The target is the CRISPR type III-B/RAMP module-associated protein Cmr5 from Caloramator: MDKKKLLKEAESMVSFVKRNQYSNFFDHILNLIEIAENSSEDETERKQKFLKLLSLLKDDKNISILGGGKQVKQGLKDFIENHIMVRKYSDYQIANPRLQNLSLTELKYVFGWARRLAGK

Our starting design is a 63-residue minibinder: QEEEEEEEDREERARVLREMMRMVLEALDSDDEKDQPKALKALMRIYRVIKEIEREEEEREEQ

Predicted complex (target, then binder):
Amino acid sequence: MDKKKLLKEAESMVSFVKRNQYSNFFDHILNLIEIAENSSEDETERKQKFLKLLSLLKDDKNISILGGGKQVKQGLKDFIENHIMVRKYSDYQIANPRLQNLSLTELKYVFGWARRLAGK
Amino acid sequence: QEEEEEEEDREERARVLREMMRMVLEALDSDDEKDQPKALKALMRIYRVIKEIEREEEEREEQ
Repeated sequence: MDKKKLLKEAESMVSFVKRNQYSNFFDHILNLIEIAENSSEDETERKQKFLKLLSLLKDDKNISILGGGKQVKQGLKDFIENHIMVRKYSDYQIANPRLQNLSLTELKYVFGWARRLAGK
Repeated sequence: QEEEEEEEDREERARVLREMMRMVLEALDSDDEKDQPKALKALMRIYRVIKEIEREEEEREEQ
């Protein structure tokens, strides 16, 4: 795990939130990771379930179940589509090349730091 | 002996809840879009209960 590179990605995610004047939505993402972790023991399957959950939140009916105001929900939806770039082919994939090959453990580290840094 | 039964009871509840989460995630694969928000809400409720069980375990172990 290259923590220096992962911290740079966390800073990039915070920049996305601030540049677009969104509210901190990273708690929702971390909760989805923990849901995926509790649903399987296989790391590859966990990442697929996490990406599936993110992909479902692109739909307004699905994201509406989350707490928080419009700046949280719209920001999260935009982040999934345009920063992470979650795509469905035969399986779920991340199209952002800087994130594409990160394990779920590495993604959890990045999102955890993004949450901390965004709350400043 | 009674403490061991309570611990086994908590572990069994957590195991059952994780199985329920797996079943709900699998049902999301069957792709009736109108049921997705309800299934997601169920996942989050189940997850919150699991986290509460884990918090109770952590508090007991710290004593």

The site lies mostly on the target's helices. Its hydrophobic residues include Ile35, Leu53, Leu56 and Ile65, and around them sit polar and charged ones such as Glu34, Asn38, Lys49 and Lys52. The binder meets this surface with two helices, the first presenting Met21, Leu25 and Leu28, the second Leu40, Met44 and Tyr47.

Every structure and effect here comes from computational prediction rather than measurement. Each candidate makes mutations in the binder, always starting from the best design so far.

## Candidate 1: R18Q and M21W

Problem: Will the target be bound less tightly after R18Q and M21W?

Solution: Yes, far less tightly, by prediction. On the binder's first helix, Arg18 hydrogen-bonds to target Asn38, and Met21 rests against target Ile35 and Asn38. The mutant cannot be placed reliably. Tryptophan may be too bulky, or glutamine a poor substitute for arginine, but we cannot separate the two.

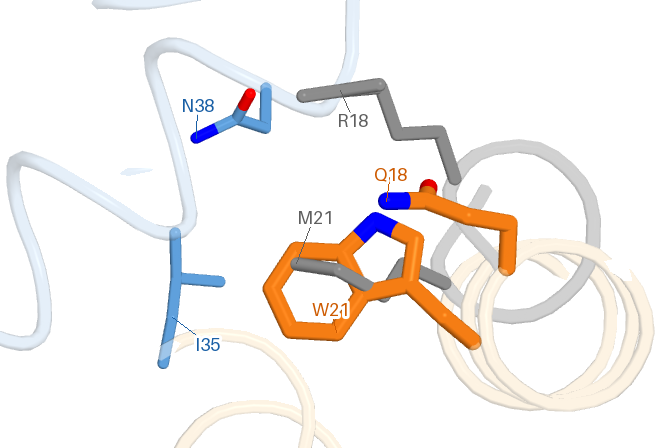
M21W and R18Q near target Ile35 and Asn38, with old side chains in gray, new ones in orange and target residues in blue. Here and below, any dashes link polar atoms that lie close in one sampled model; the text counts only contacts that most of the models share.

## Candidate 2: L28D and L43I

Problem: Give me a call on L28D with L43I: keep, cut, or indifferent?

Solution: Cut; predicted binding worsens sharply. Binder Leu28 covers target Leu56, while binder Leu43 only grazes target Ile35 and Leu53. No convincing complex emerges after the mutations. Putting a charge against a leucine is a plausible cause, though the isoleucine may contribute.

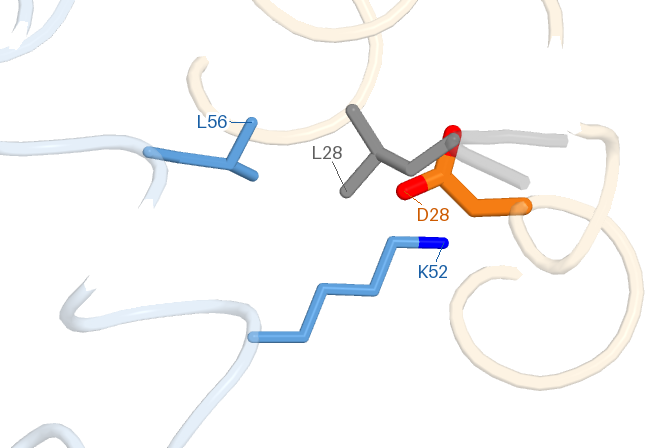
L28D beside target Lys52 and Leu56.

## Candidate 3: E33G and K41R

Problem: How does the E33G, K41R variant fare against the best design so far?

Solution: It fares better in the prediction, and we carry both mutations forward. Glu33, in the binder's loop, sits near target Asp59, so glycine probably relieves a repulsion between like charges. Arg41 lies against target Ile65, which the lysine hardly reaches, and binder Arg22 gains contact with target Ser39. Either mutation could be responsible.

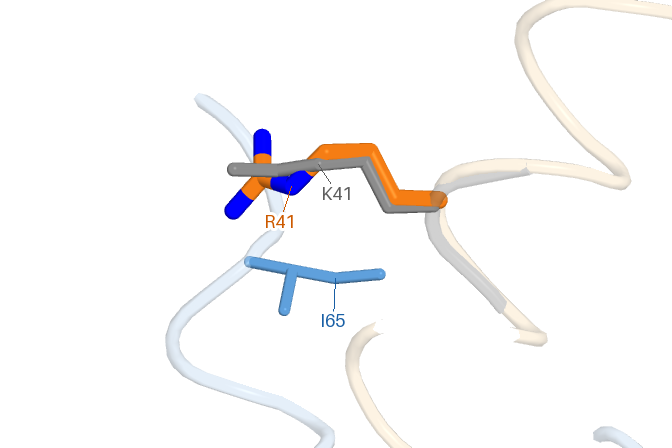
K41R next to target Ile65.

## Candidate 4: E2I and R18Q

Problem: Do E2I and R18Q loosen the hold on the target?

Solution: Yes, the computed hold is much looser. Binder position 2 has no lasting contact either way, whereas Gln18 only brushes target Asn38 and loses arginine's hydrogen bond. Packing also shifts elsewhere, with binder Leu25 leaving target Lys49 for Ser39. R18Q is the likelier cause.

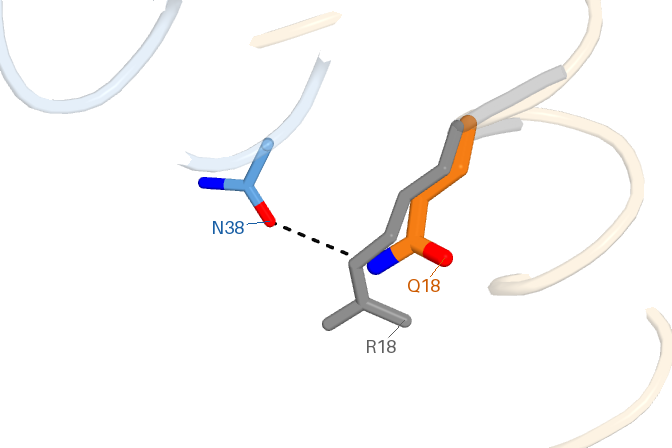
R18Q beside target Asn38.

## Candidate 5: R18K and D29Y

Problem: Keep, cut, or indifferent: what is your call on R18K with D29Y?

Solution: Keep; modelled binding improves, and this becomes the best design so far. Binder Asp29 gives up its salt bridge to target Lys52, but tyrosine lies against target Gln48, Lys49, Lys52 and Tyr92 and hydrogen-bonds to Gln48. Binder Glu26 also gains a salt bridge to target Lys49. Since Lys18 loses the hydrogen bond to target Asn38, the gain probably comes from the ring, which suits the long hydrocarbon stems of lysines.

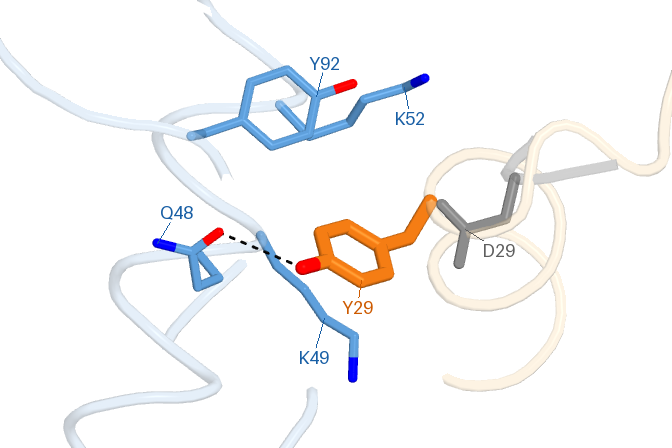
D29Y among target Gln48, Lys49, Lys52 and Tyr92.

## Candidate 6: R10L and Y29D

Problem: How would you say R10L with Y29D compares with the best design so far?

Solution: It is predicted to fare worse. Binder position 10 makes no steady contact before or after. Asp29 recovers its salt bridge to target Lys52, but the ring's packing disappears, along with the bridge from binder Glu26 to target Lys49. This supports our reading of the tyrosine.

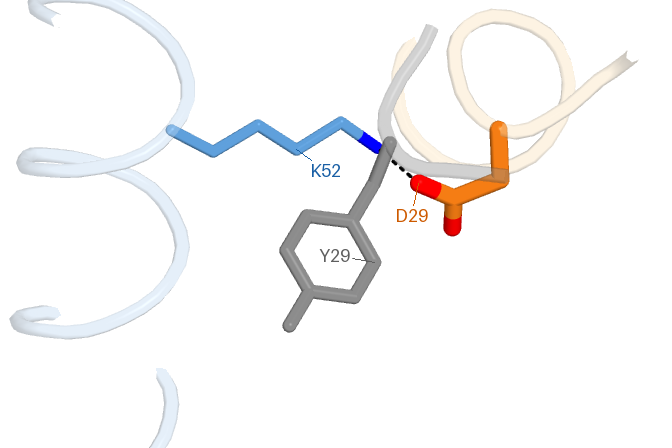
Y29D near target Lys52, with the old binder laid onto the new pose.

## Candidate 7: M21H and P37L

Problem: Should we expect weaker binding after M21H and P37L?

Solution: Yes, we should expect much weaker binding. Binder Met21 touches target Ile35 and Asn38, and Pro37, early in the binder's second helix, touches target Lys61. The mutant has no dependable placement. Histidine may be too polar to replace methionine, although the proline's loss is not ruled out.

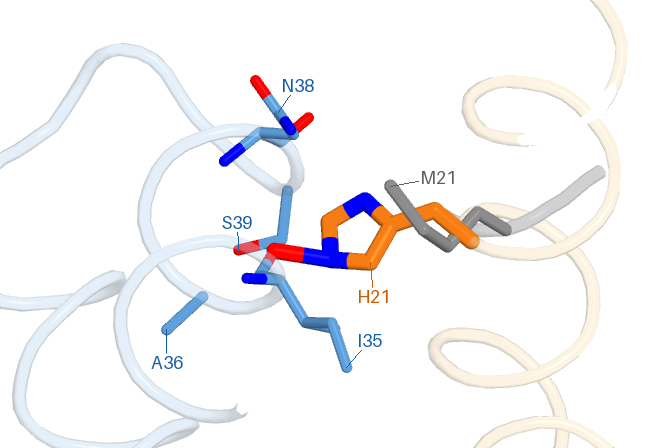
M21H near target Ile35, Ala36, Asn38 and Ser39.

## Candidate 8: Q36Y and M44I

Problem: What is the verdict on Q36Y with M44I: keep, cut, or indifferent?

Solution: Cut; computed binding worsens. Binder Tyr36 still meets target Leu56 but lacks glutamine's hydrogen bond to target Asn62. Ile44, shorter than methionine, only skims target Ile35, and binder Tyr29 loses its hydrogen bond to target Gln48. Both mutations may carry a cost.

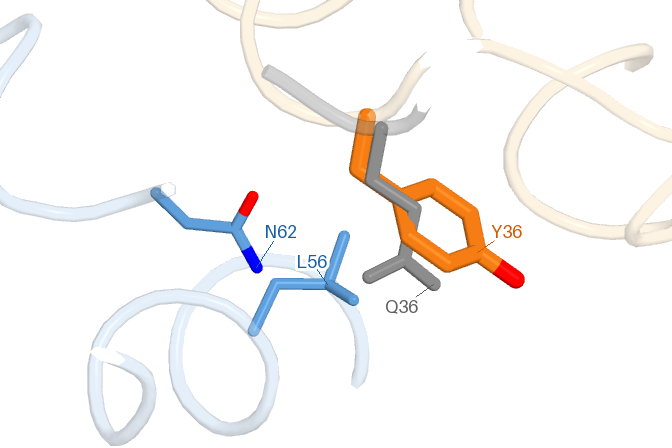
Q36Y beside target Leu56 and Asn62.

## Candidate 9: Q1H and V49M

Problem: Could you briefly describe how the Q1H, V49M variant fares?

Solution: It fares better by prediction, so both mutations stay. Neither the binder's first residue nor position 49, on its second helix, steadily touches the target before or after. The contacts do not explain this gain.

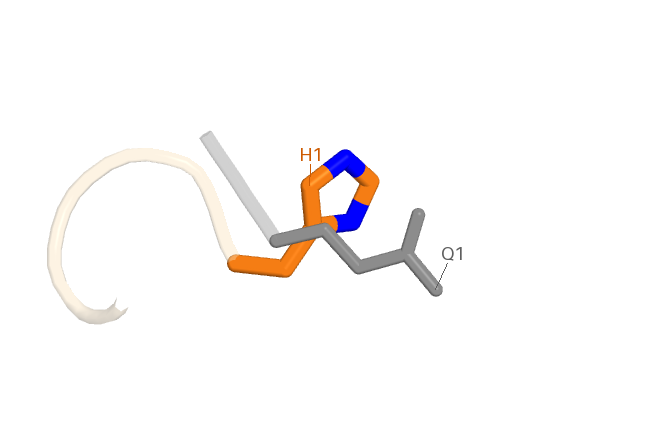
Q1H, with the old binder laid onto the new pose and no target residue close enough to draw.

## Candidate 10: K18Q and M44F

Problem: Will the target be held less tightly after K18Q and M44F?

Solution: Yes, far less tightly, as modelled. Binder Phe44 reaches beyond target Ile35 to Leu32, Ile65 and Leu66, but binder Tyr47 loses a hydrogen bond to target Asn31. Gln18, like lysine, only grazes target Asn38. The ring may disturb its neighbours, yet glutamine at 18 also figures in earlier large losses, so we cannot single out phenylalanine.

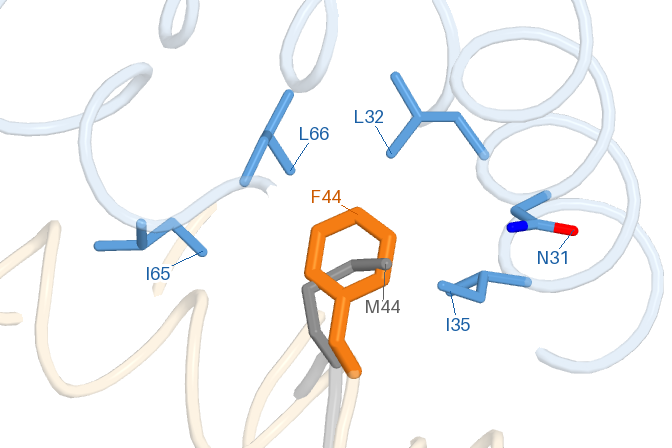
M44F among target Asn31, Leu32, Ile35, Ile65 and Leu66.

## Candidate 11: E26D and L28Y

Problem: Give me your call on E26D with L28Y: keep, cut, or indifferent?

Solution: Cut; predicted binding falls steeply. Binder Asp26 keeps the salt bridge to target Lys49 but brings its charge near target Glu45. Tyr28 still covers target Leu56 and adds a backbone hydrogen bond to target Lys52, while binder Tyr29 loses its packing against target Gln48 and Tyr92. Repulsion and crowding are both plausible.

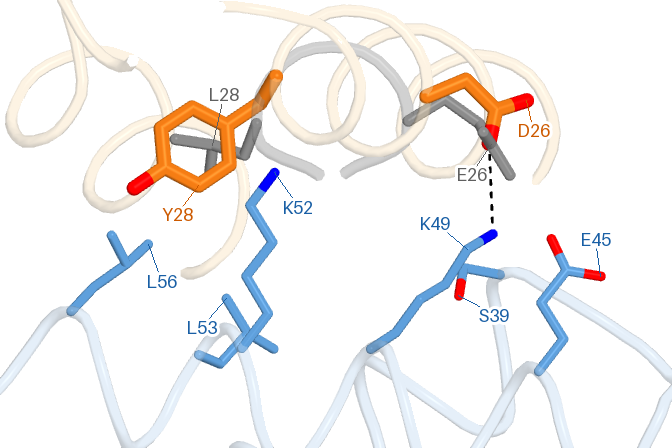
L28Y and E26D near target Glu45, Lys49, Lys52 and Leu56.

## Candidate 12: K18Q and Y29D

Problem: How does the K18Q, Y29D variant stand against the best design so far?

Solution: It fares far worse in the prediction. Binder Gln18 hydrogen-bonds to target Asn38, and Asp29 pairs with target Lys49 and Lys52. However, the tyrosine's packing is gone, and binder Leu25 and Glu26 both let go of target Lys49. The new polar contacts apparently cannot repay those losses.

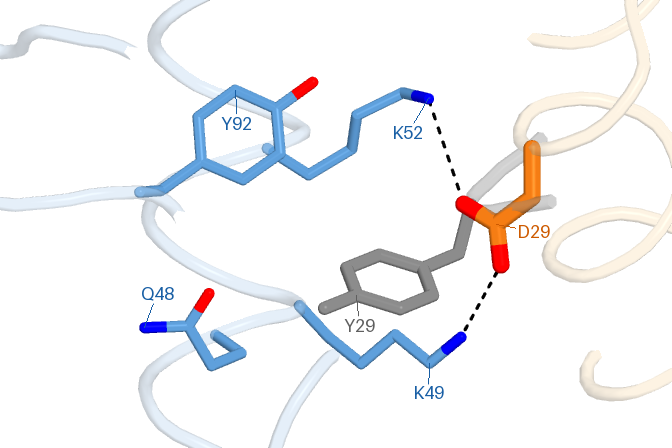
Y29D beside target Gln48, Lys49, Lys52 and Tyr92.

## Candidate 13: E26D and L43I

Problem: Will binding be weaker after E26D and L43I?

Solution: Yes, it is computed to be much weaker. Binder Ile43 meets target Ile35 as leucine does. Asp26 again keeps its bridge to target Lys49 while approaching target Glu45. That recurrence suggests the shorter acid puts its charge in an unfavourable place, though L43I also appears in an earlier large loss.

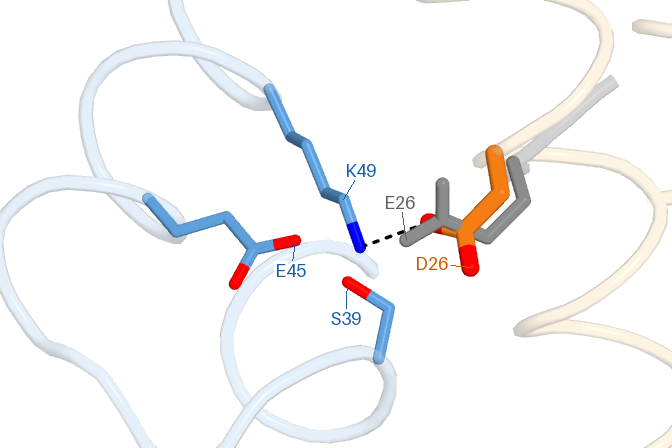
E26D near target Ser39, Glu45 and Lys49.

## Candidate 14: L25H and R41V

Problem: Do we keep L25H with R41V, cut it, or stay indifferent?

Solution: Cut; expected binding worsens greatly. Binder Leu25 nestles among target Ile35, Ser39, Lys49 and Leu53, and Arg41 lies against target Ile65. With both replaced, the binder finds no reliable position. A polar ring probably suits the leucine's niche poorly, and valine may add to the cost.

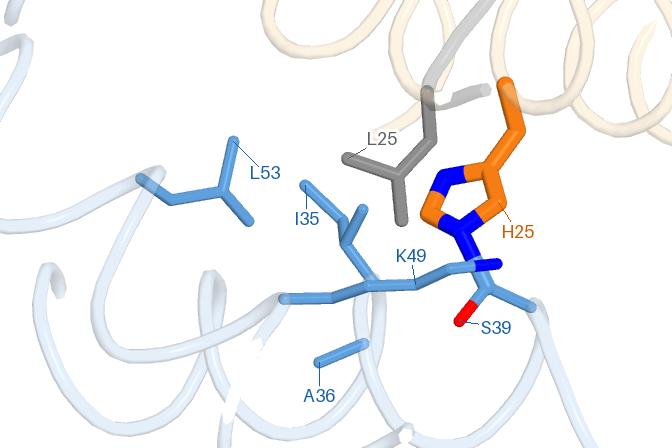
L25H among target Ile35, Ala36, Ser39, Lys49 and Leu53.

## Candidate 15: E3P and R41K

Problem: How does E3P with R41K compare with the best design so far?

Solution: It fares about equally by prediction, and we adopt neither mutation. Binder position 3 has no steady contact, and Lys41 retains only a light touch on target Ile65. Arginine's extra packing seems to matter little, which points to E33G as the likelier source of the gain in candidate 3.

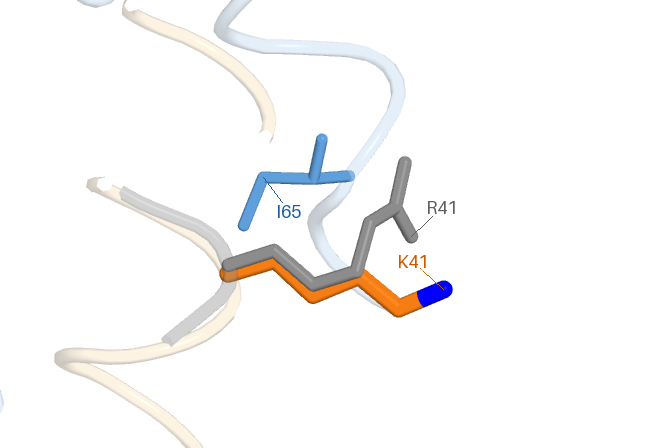
R41K next to target Ile65.

## Candidate 16: R41P and Y47I

Problem: Is the target bound less tightly after R41P and Y47I?

Solution: Yes, far less tightly, the prediction says. Binder Tyr47 hydrogen-bonds to target Asn31 and Glu34 and leans on Ile35, and an isoleucine side chain cannot make those bonds. Proline replaces the arginine beside target Ile65 and may distort the binder's second helix. Either could explain why no trustworthy complex appears.

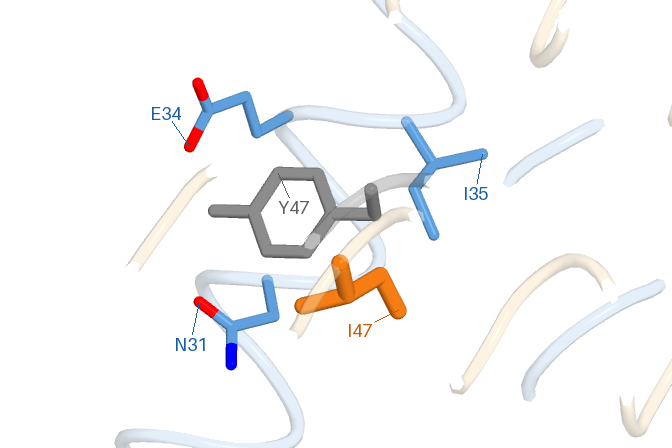
Y47I near target Asn31, Glu34 and Ile35.

## Candidate 17: P37M and R41A

Problem: Your call on P37M with R41A: keep, cut, or indifferent?

Solution: Cut; modelled binding worsens. Binder Met37 keeps proline's contact with target Lys61 and adds Ile65, which Ala41 now scarcely reaches. Perhaps position 41 needs a long or positive side chain, or proline helps shape the start of the helix.

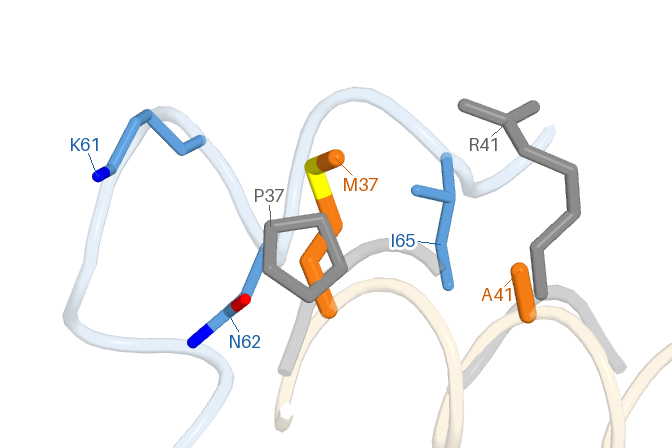
P37M and R41A beside target Lys61, Asn62 and Ile65.

## Candidate 18: K18E and L25I

Problem: Could you sum up how the K18E, L25I variant fares?

Solution: It is predicted to fare far worse. Binder Lys18 lies at the edge of target Asn38, and Leu25 fits among target Ile35, Ser39, Lys49 and Leu53. The mutant's placement is too uncertain to read. The reversed charge, isoleucine's branching close to the backbone, or both may be responsible.

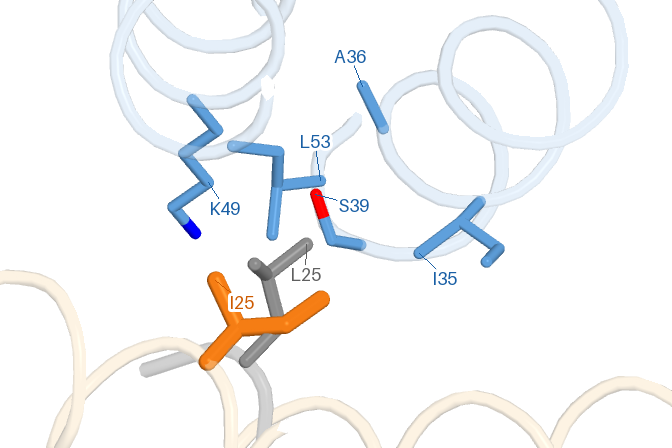
L25I among target Ile35, Ala36, Ser39, Lys49 and Leu53.

## What the target wants

The best design overall is candidate 9, which carries Q1H, R18K, D29Y, E33G, K41R and V49M and is predicted to bind far better than the start: HEEEEEEEDREERARVLKEMMRMVLEALYSDDGKDQPKALRALMRIYRMIKEIEREEEEREEQ

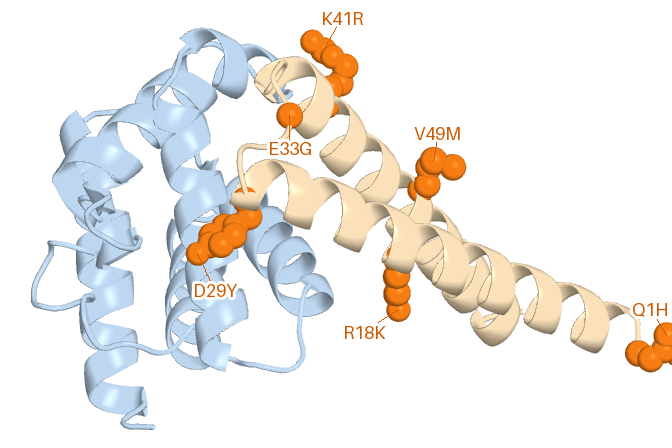
The whole final complex, with the target in pale blue, the binder in pale orange and side chains that differ from the start as orange spheres.

The predictions favor a hydrophobic centre, with binder Met21, Leu25, Leu43 and Met44 around target Ile35, binder Leu28 on target Leu56, and binder Leu40 on target Ile65. Two binder tyrosines flank it: Tyr29 lies against target Gln48, Lys49, Lys52 and Tyr92, and Tyr47 hydrogen-bonds to target Asn31 and Glu34. At the rim, binder Glu26, Asp31 and Lys51 pair with target Lys49, Lys52 and Glu34, respectively.

They also favor arginine or lysine at binder positions 18 and 41, although the contacts at 18 do not show why. Because the mutations come in pairs, each single-position preference is an inference. With that caution, the predictions favor keeping acids away from target Asp59 and Glu45, keeping polar groups and proline out of the central helical positions, and avoiding extra bulk or altered branching where leucine and methionine already fit.